# Exploring a minibinder interface with a probable CcdB toxin

The target is a probable CcdB protein from Betaproteobacteria.

Target sequence: MCTLSIPRPGEVVKAWMPETEEVCSPGRKFRPVFVVATDDRNGRTEVLCVYGTSQHIDRIGRGEFVVSCSDLPLEKPTKFSFRKMFWLPLDKTYFTDYEQQVSFGNLPVKYRRMLAFAAKEAGLG

Starting binder: MANKFKLKMTFEEFVKLSSADRQMALHRSGIDPYEFLDMYKDEFKDSKEYKELLEEVNRQDKEDDEFVRRLLR

Every structure here, and every verdict on whether a mutation helps or hurts binding, is computed rather than measured.

## The target-facing sides of helices 2 and 4

Binder Arg28 hydrogen-bonds to the backbone of target Ile60 and forms a salt bridge with target Glu121. Does R28T increase, decrease or preserve binding?

It decreases predicted binding. Thr28 only grazes Ile60, probably because it is too short to reach either partner properly, and it has no charge to offer Glu121.

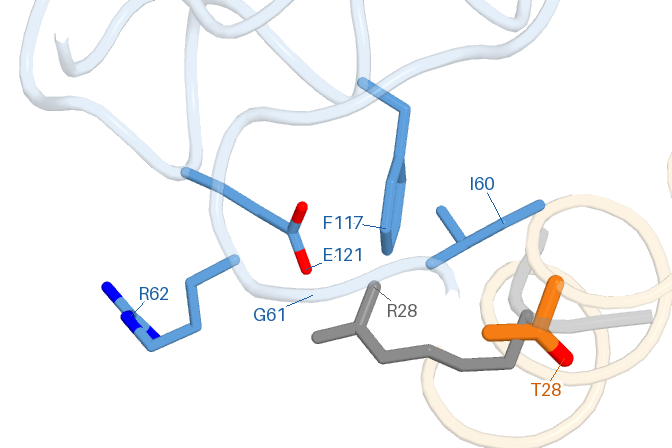
R28T near target Ile60 and Glu121, with the old side chain gray, the new one orange and target residues blue. In every panel, a dashed line is a polar contact in that particular model; a bond that most other predictions lack is treated as absent in the text.

Binder Gln60 lies against target Arg113 and hydrogen-bonds to it. What does Q60G do to binding?

Essentially nothing, by prediction. Gly60 hardly reaches Arg113, which suggests that the glutamine's hydrogen bond adds little. The starting design remains the template, the best so far on which each step builds.

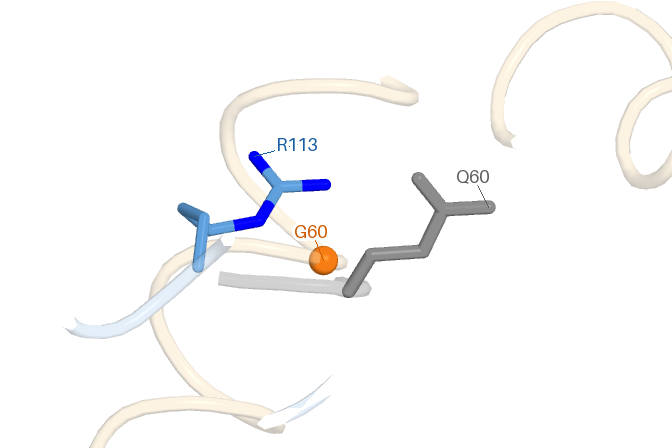
Q60G beside target Arg113.

Binder Met24 just brushes target Phe117. Where does M24V land relative to the template?

On par in the model, so it is not kept. Val24 is equally peripheral, and a new hydrogen bond from the binder's Val57 backbone to target Arg113 brings no evident benefit.

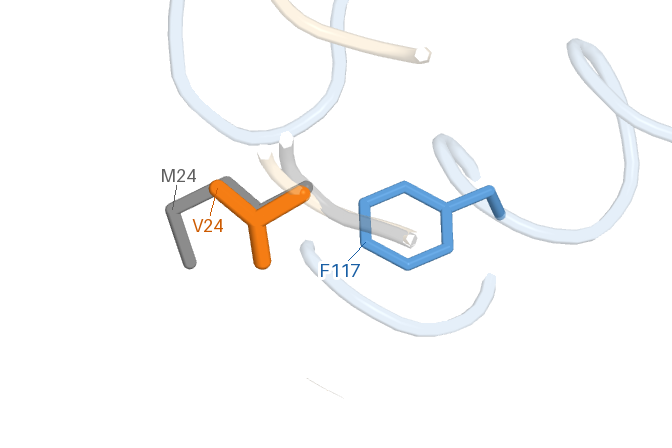
M24V beside target Phe117.

The next step combines M24W, H27M, L71V and R73L. Binder His27 hydrogen-bonds to the target's Glu64 backbone and rests on its Met114 and Phe117, while binder Leu71 meets target Val36, Phe82 and Leu124. Binder Met24 and Arg73 make only glancing contacts. Does binding rise, fall or hold?

Predicted binding falls sharply. The binder cannot be placed reliably, so contacts offer no explanation and no single mutation can be blamed.

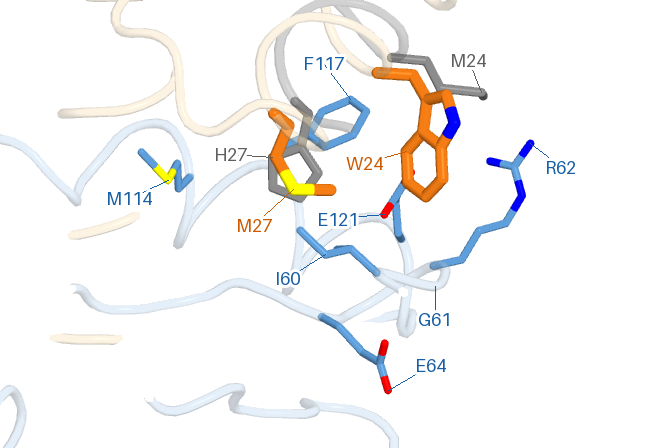
H27M and M24W with target Glu64, Met114 and Phe117.

Binder Phe67 covers target Ala116, Ala119, Lys120, Leu124 and Gly125. How does F67E affect binding?

It is predicted to impair it. Glu67 keeps just a faint contact with Ala116, and binder Asp64 loses its salt bridge to Lys120. A carboxylate seems a poor substitute for a ring on this largely nonpolar patch.

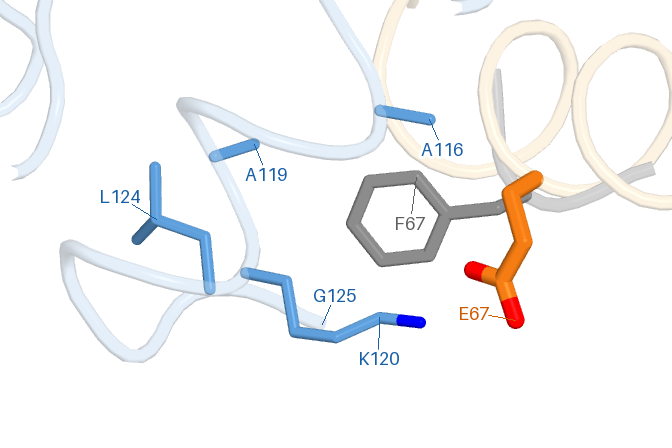
F67E with target Ala116, Lys120 and Leu124.

R28E reverses the charge of the binder arginine that holds target Ile60 and Glu121. Where does this variant land?

Below the template in predicted binding. Glu28 skims Ile60 and makes neither bond, and its negative charge is probably unwelcome near Glu121.

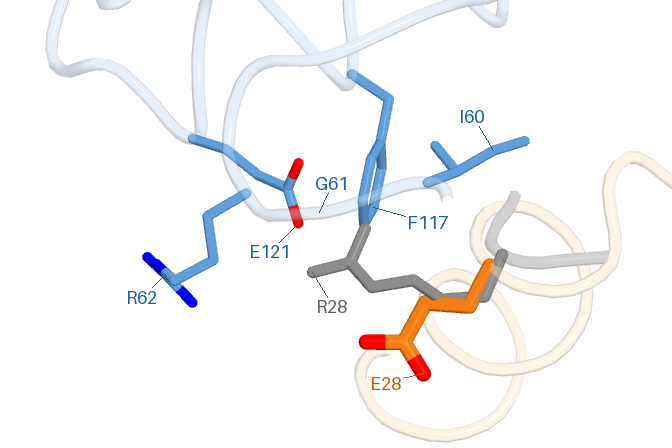
R28E near target Ile60 and Glu121.

L71E replaces the binder leucine nestled against target Val36, Phe82 and Leu124. Is binding increased, decreased or unchanged?

Decreased, in the model. Glu71 meets target Gly125 instead, and binder Phe67 and Val68 lose some packing. The likely cause is the cost of putting a charge among hydrophobic side chains.

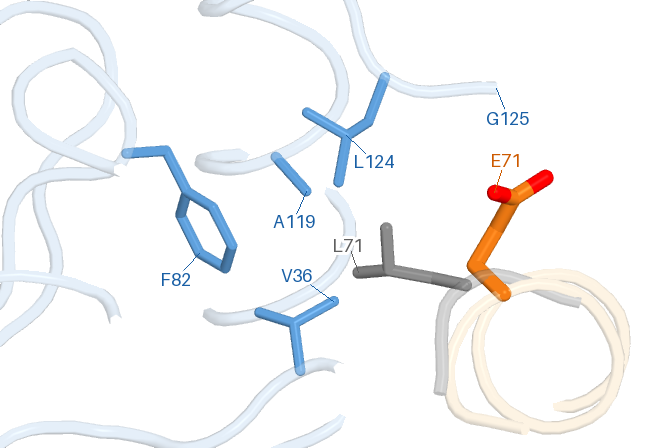
L71E with target Val36, Phe82, Leu124 and Gly125.

Binder Asp61 pairs with target Arg112, and binder Leu72 sits on target Phe34 and Val36. The binder's Arg28 holds target Ile60 and Glu121, while its Met1 has no steady partner. What do M1Y, R28F, D61W and L72W do together?

They severely impair predicted binding, and no dependable bound arrangement emerges. Lost salt bridges and added bulk are both plausible causes.

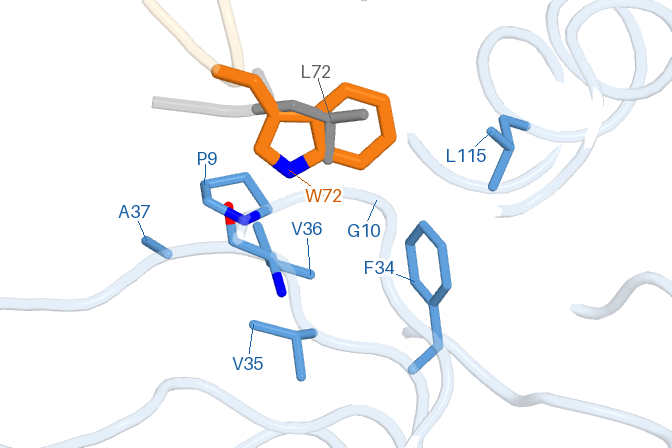
L72W with target Pro9, Phe34 and Val36.

Binder Asp64 forms salt bridges with target Arg113 and Lys120. D64R now comes with M24Q, D61E and F67Y, at positions facing target Phe117, Arg112 and the Ala116 patch respectively. Where does the combination land?

Far below the template, by prediction, with no trustworthy placement. An arginine facing positive target residues may be repelled, though this step does not isolate it.

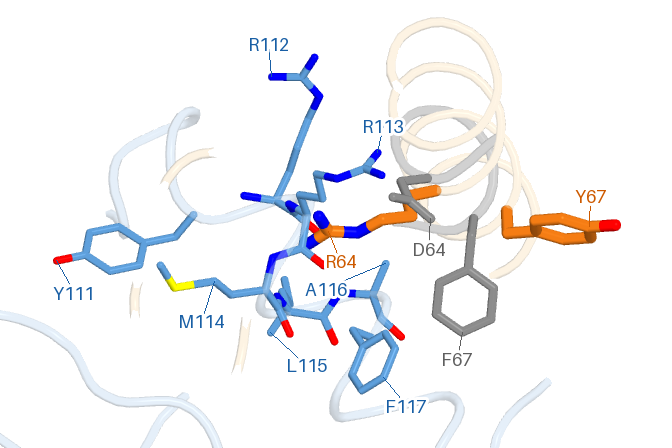
F67Y and D64R, overlaid on the template's pose, near target Arg112, Arg113 and Ala116.

## Around target Phe117 and Arg113

M24E puts an acid where the binder's methionine brushes target Phe117. Does binding go up, go down or stay level?

Predicted binding goes up, and this variant becomes the template. Glu24 settles against Phe117, and binder Arg28 gains a hydrogen bond to the target's Gly61 backbone. The glutamate may help orient that arginine, one helical turn away.

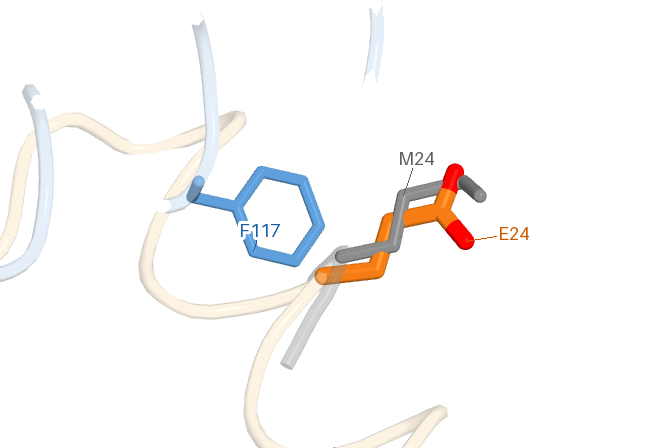
M24E beside target Phe117.

Binder His27 now contacts target Met114, Phe117 and Ala118 while bonding to the target's Glu64 backbone. What is the effect of H27S?

A large loss of predicted binding. Ser27 retains only the Phe117 contact. Histidine apparently both fills this site and supplies a polar bond beyond serine's reach.

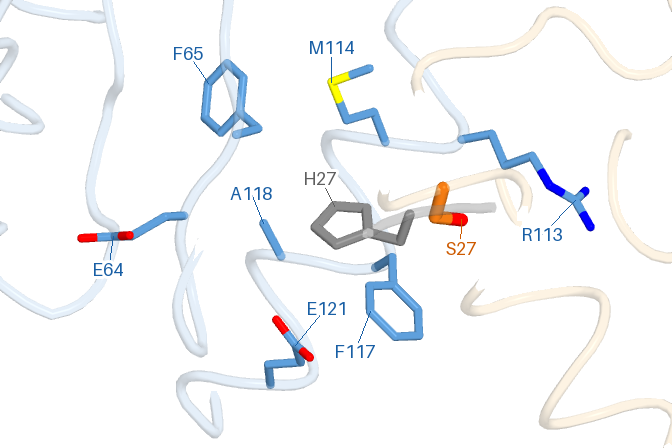
H27S with target Glu64, Met114, Phe117 and Ala118.

Binder Gln23 leans on target Phe117, binder Ser29 grazes target Ile60, and binder Gln60 bonds to target Arg113. Where do Q23T, S29A and Q60G land when joined by H27S?

Far below the template in the model. Thr23 still meets Phe117, Ala29 and Gly60 make little or no contact, and Ser27 sheds the same interactions as before. H27S alone could account for a drop this large.

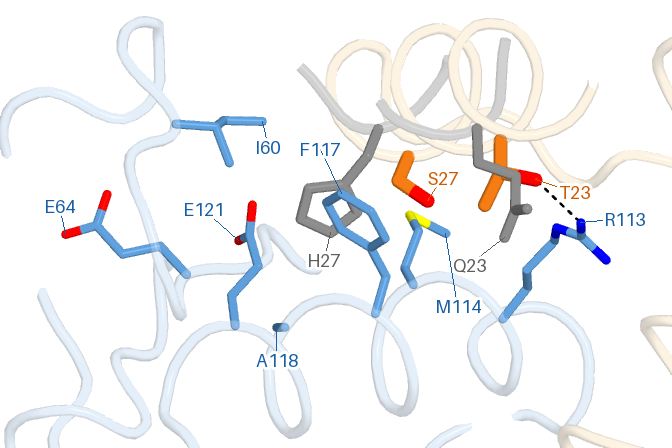
H27S and Q23T near target Glu64, Met114 and Phe117.

Q60Y replaces the binder glutamine bonded to target Arg113 with an aromatic residue. Is binding stronger, weaker or the same?

Stronger, by prediction, so Q60Y joins M24E in the template. Tyr60 lies against Arg113 without the hydrogen bond. Binder Gln23 now bonds to that arginine, and binder Asp64 gains contact with target Arg112. The ring may help position Arg113.

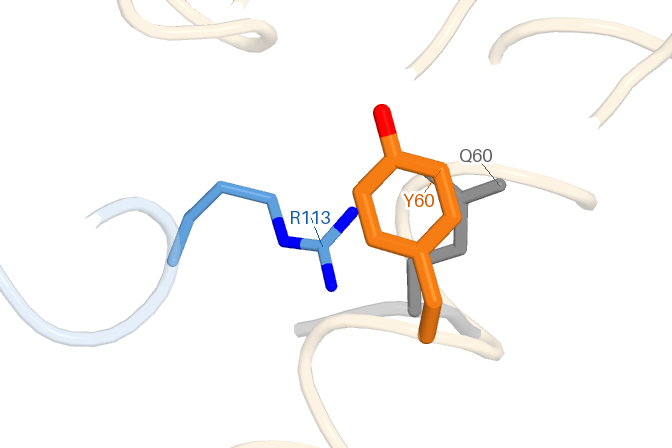
Q60Y beside target Arg113.

## The target's Ile60 loop and Leu124 patch

Binder Arg28 now holds the backbones of target Ile60 and Gly61 and pairs with target Glu121. What does R28E do in this setting?

It greatly impairs modelled binding. Glu28 has no stable contact, binder His27 loses target Glu64 and Met114, and binder Tyr60 leaves target Arg113. The arginine thus appears to steady the wider interface.

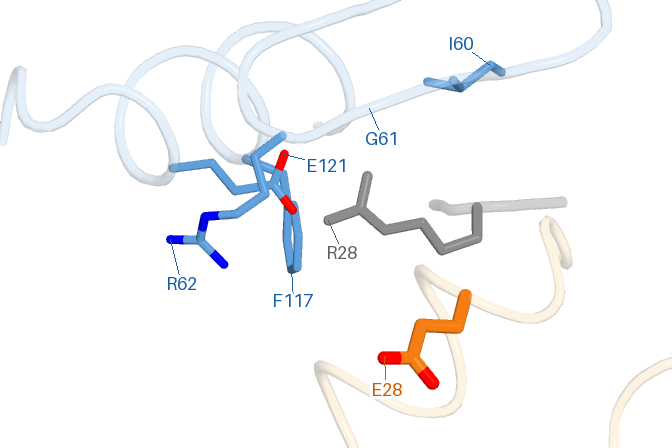
R28E with target Ile60, Gly61 and Glu121.

F67T shrinks the binder side chain that spans the patch from target Ala116 to Gly125. How does it compare with the template?

It is predicted to fall below it. Thr67 reaches only target Ala116 and Lys120. Binder Leu71 picks up target Leu115 and Ala119, seemingly too little to replace the ring's broad coverage.

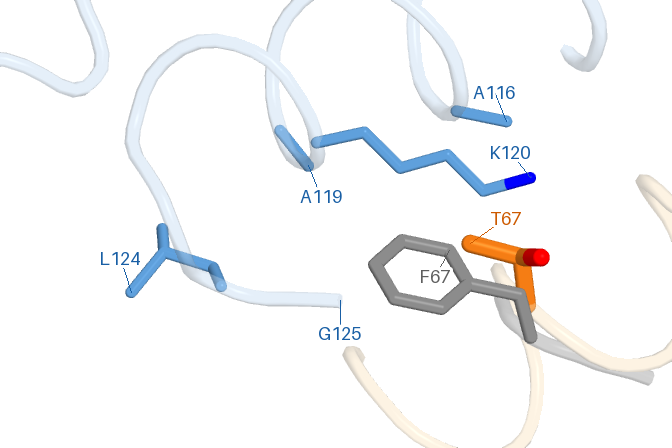
F67T with target Ala116, Ala119, Lys120 and Leu124.

E24I, R28H, G30A and L71D come together. Binder Glu24 and Gly30 touch the target only lightly in this template, whereas binder Arg28 grips the target's Ile60 loop and binder Leu71 its hydrophobic patch. Does binding rise, fall or hold?

Predicted binding falls steeply, leaving no reliable complex to inspect. Earlier single mutations make positions 28 and 71 the likeliest causes.

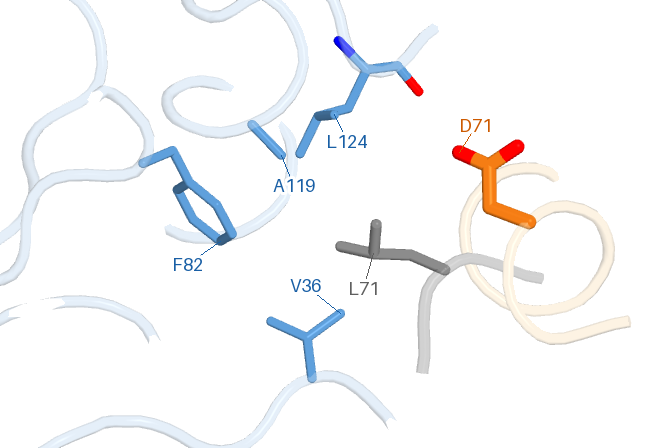
L71D, overlaid on the template's pose, near target Val36, Phe82 and Leu124.

## Along the target helix from Lys110 to Glu121

Binder Arg22 has no steady partner, binder His27 sits by target Met114 and Phe117, and binder Tyr60 and Asp61 engage target Arg113 and Arg112 respectively. What follows from R22K, H27S, Y60G and D61A?

Much weaker predicted binding. Lys22 stays unengaged, Ser27 keeps only Phe117, and Gly60 and Ala61 scarcely reach Arg113. The salt bridge from position 61 disappears, as do binder Arg28's bonds to the target backbone. H27S probably contributes heavily, given its effect alone.

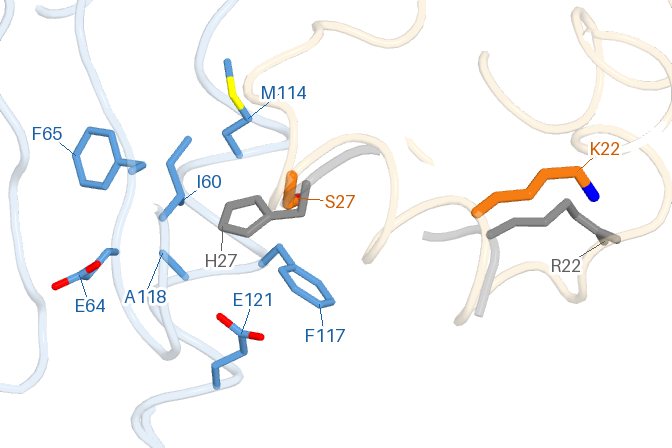
H27S and R22K with target Glu64, Met114 and Phe117.

Binder Asp32 and Glu35 both skim target Lys110, and Asp32 also brushes target Met114. Binder Tyr60 rests on target Arg113, and binder Phe67 covers the patch around target Leu124. Where does a variant with D32P, E35D, Y60G and F67Y land?

Above the template in predicted binding, so all four are kept. Pro32 fits against target Lys110, Tyr111 and Met114. Asp35 forms a salt bridge with Lys110, despite the like charge of target Asp71 nearby. Tyr67 preserves the ring's contacts and adds a hydrogen bond to the Leu124 backbone. These gains presumably outweigh the loosening at Arg113, which Gly60 hardly touches and binder Gln23 no longer bonds to, but no one mutation can take the credit.

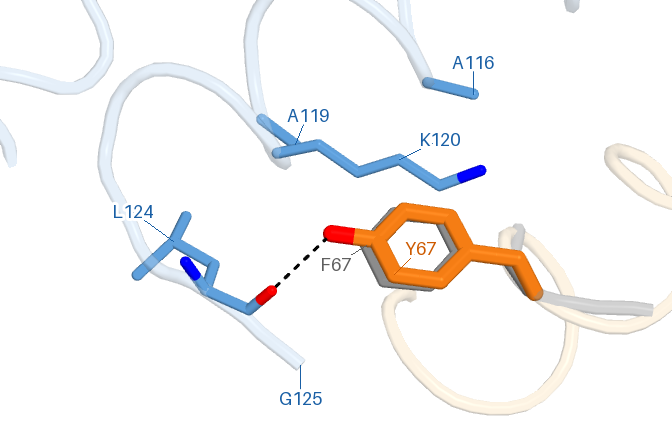
F67Y with target Ala116, Lys120, Leu124 and Gly125.

## The whole interface

The best design carries M24E, D32P, E35D, Q60G and F67Y relative to the start, and is predicted to bind far better.

Final binder: MANKFKLKMTFEEFVKLSSADRQEALHRSGIPPYDFLDMYKDEFKDSKEYKELLEEVNRGDKEDDEYVRRLLR

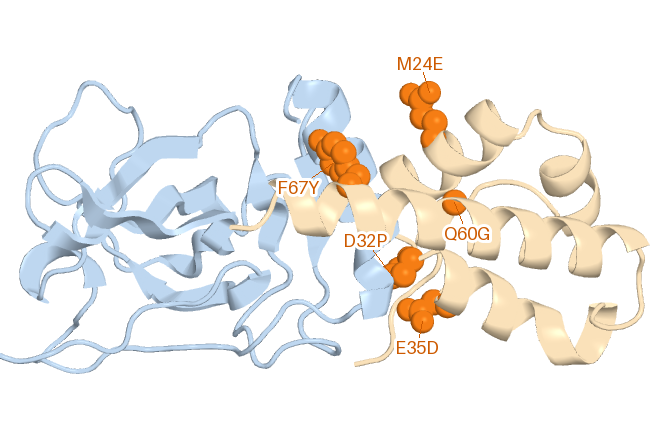
The final complex, with the target pale blue, the binder pale orange and side chains that differ from the start as orange spheres.

What does this target want from a binder?

On helix 2, the predictions favor His27 and Arg28. The histidine combines packing around target Met114 and Phe117 with a backbone hydrogen bond, and the arginine links the target's Ile60 loop to its Glu121. Glutamate is favored nearby at binder position 24.

On helix 4, they favor an aromatic ring at 67 and a hydrophobic residue such as leucine at 71. The best models also keep binder Asp61, Asp64 and Asp65 facing the target's basic Arg112, Arg113 and Lys120, although none was changed alone. Binder position 60 is more forgiving: tyrosine helps, but glycine is tolerated. The binder's Pro32, Asp35 and Tyr67 are supported only as a group.

The predictions argue against shortening binder residues 27, 28 or 67 to serine or threonine, and against placing an acid at 28, 67 or 71.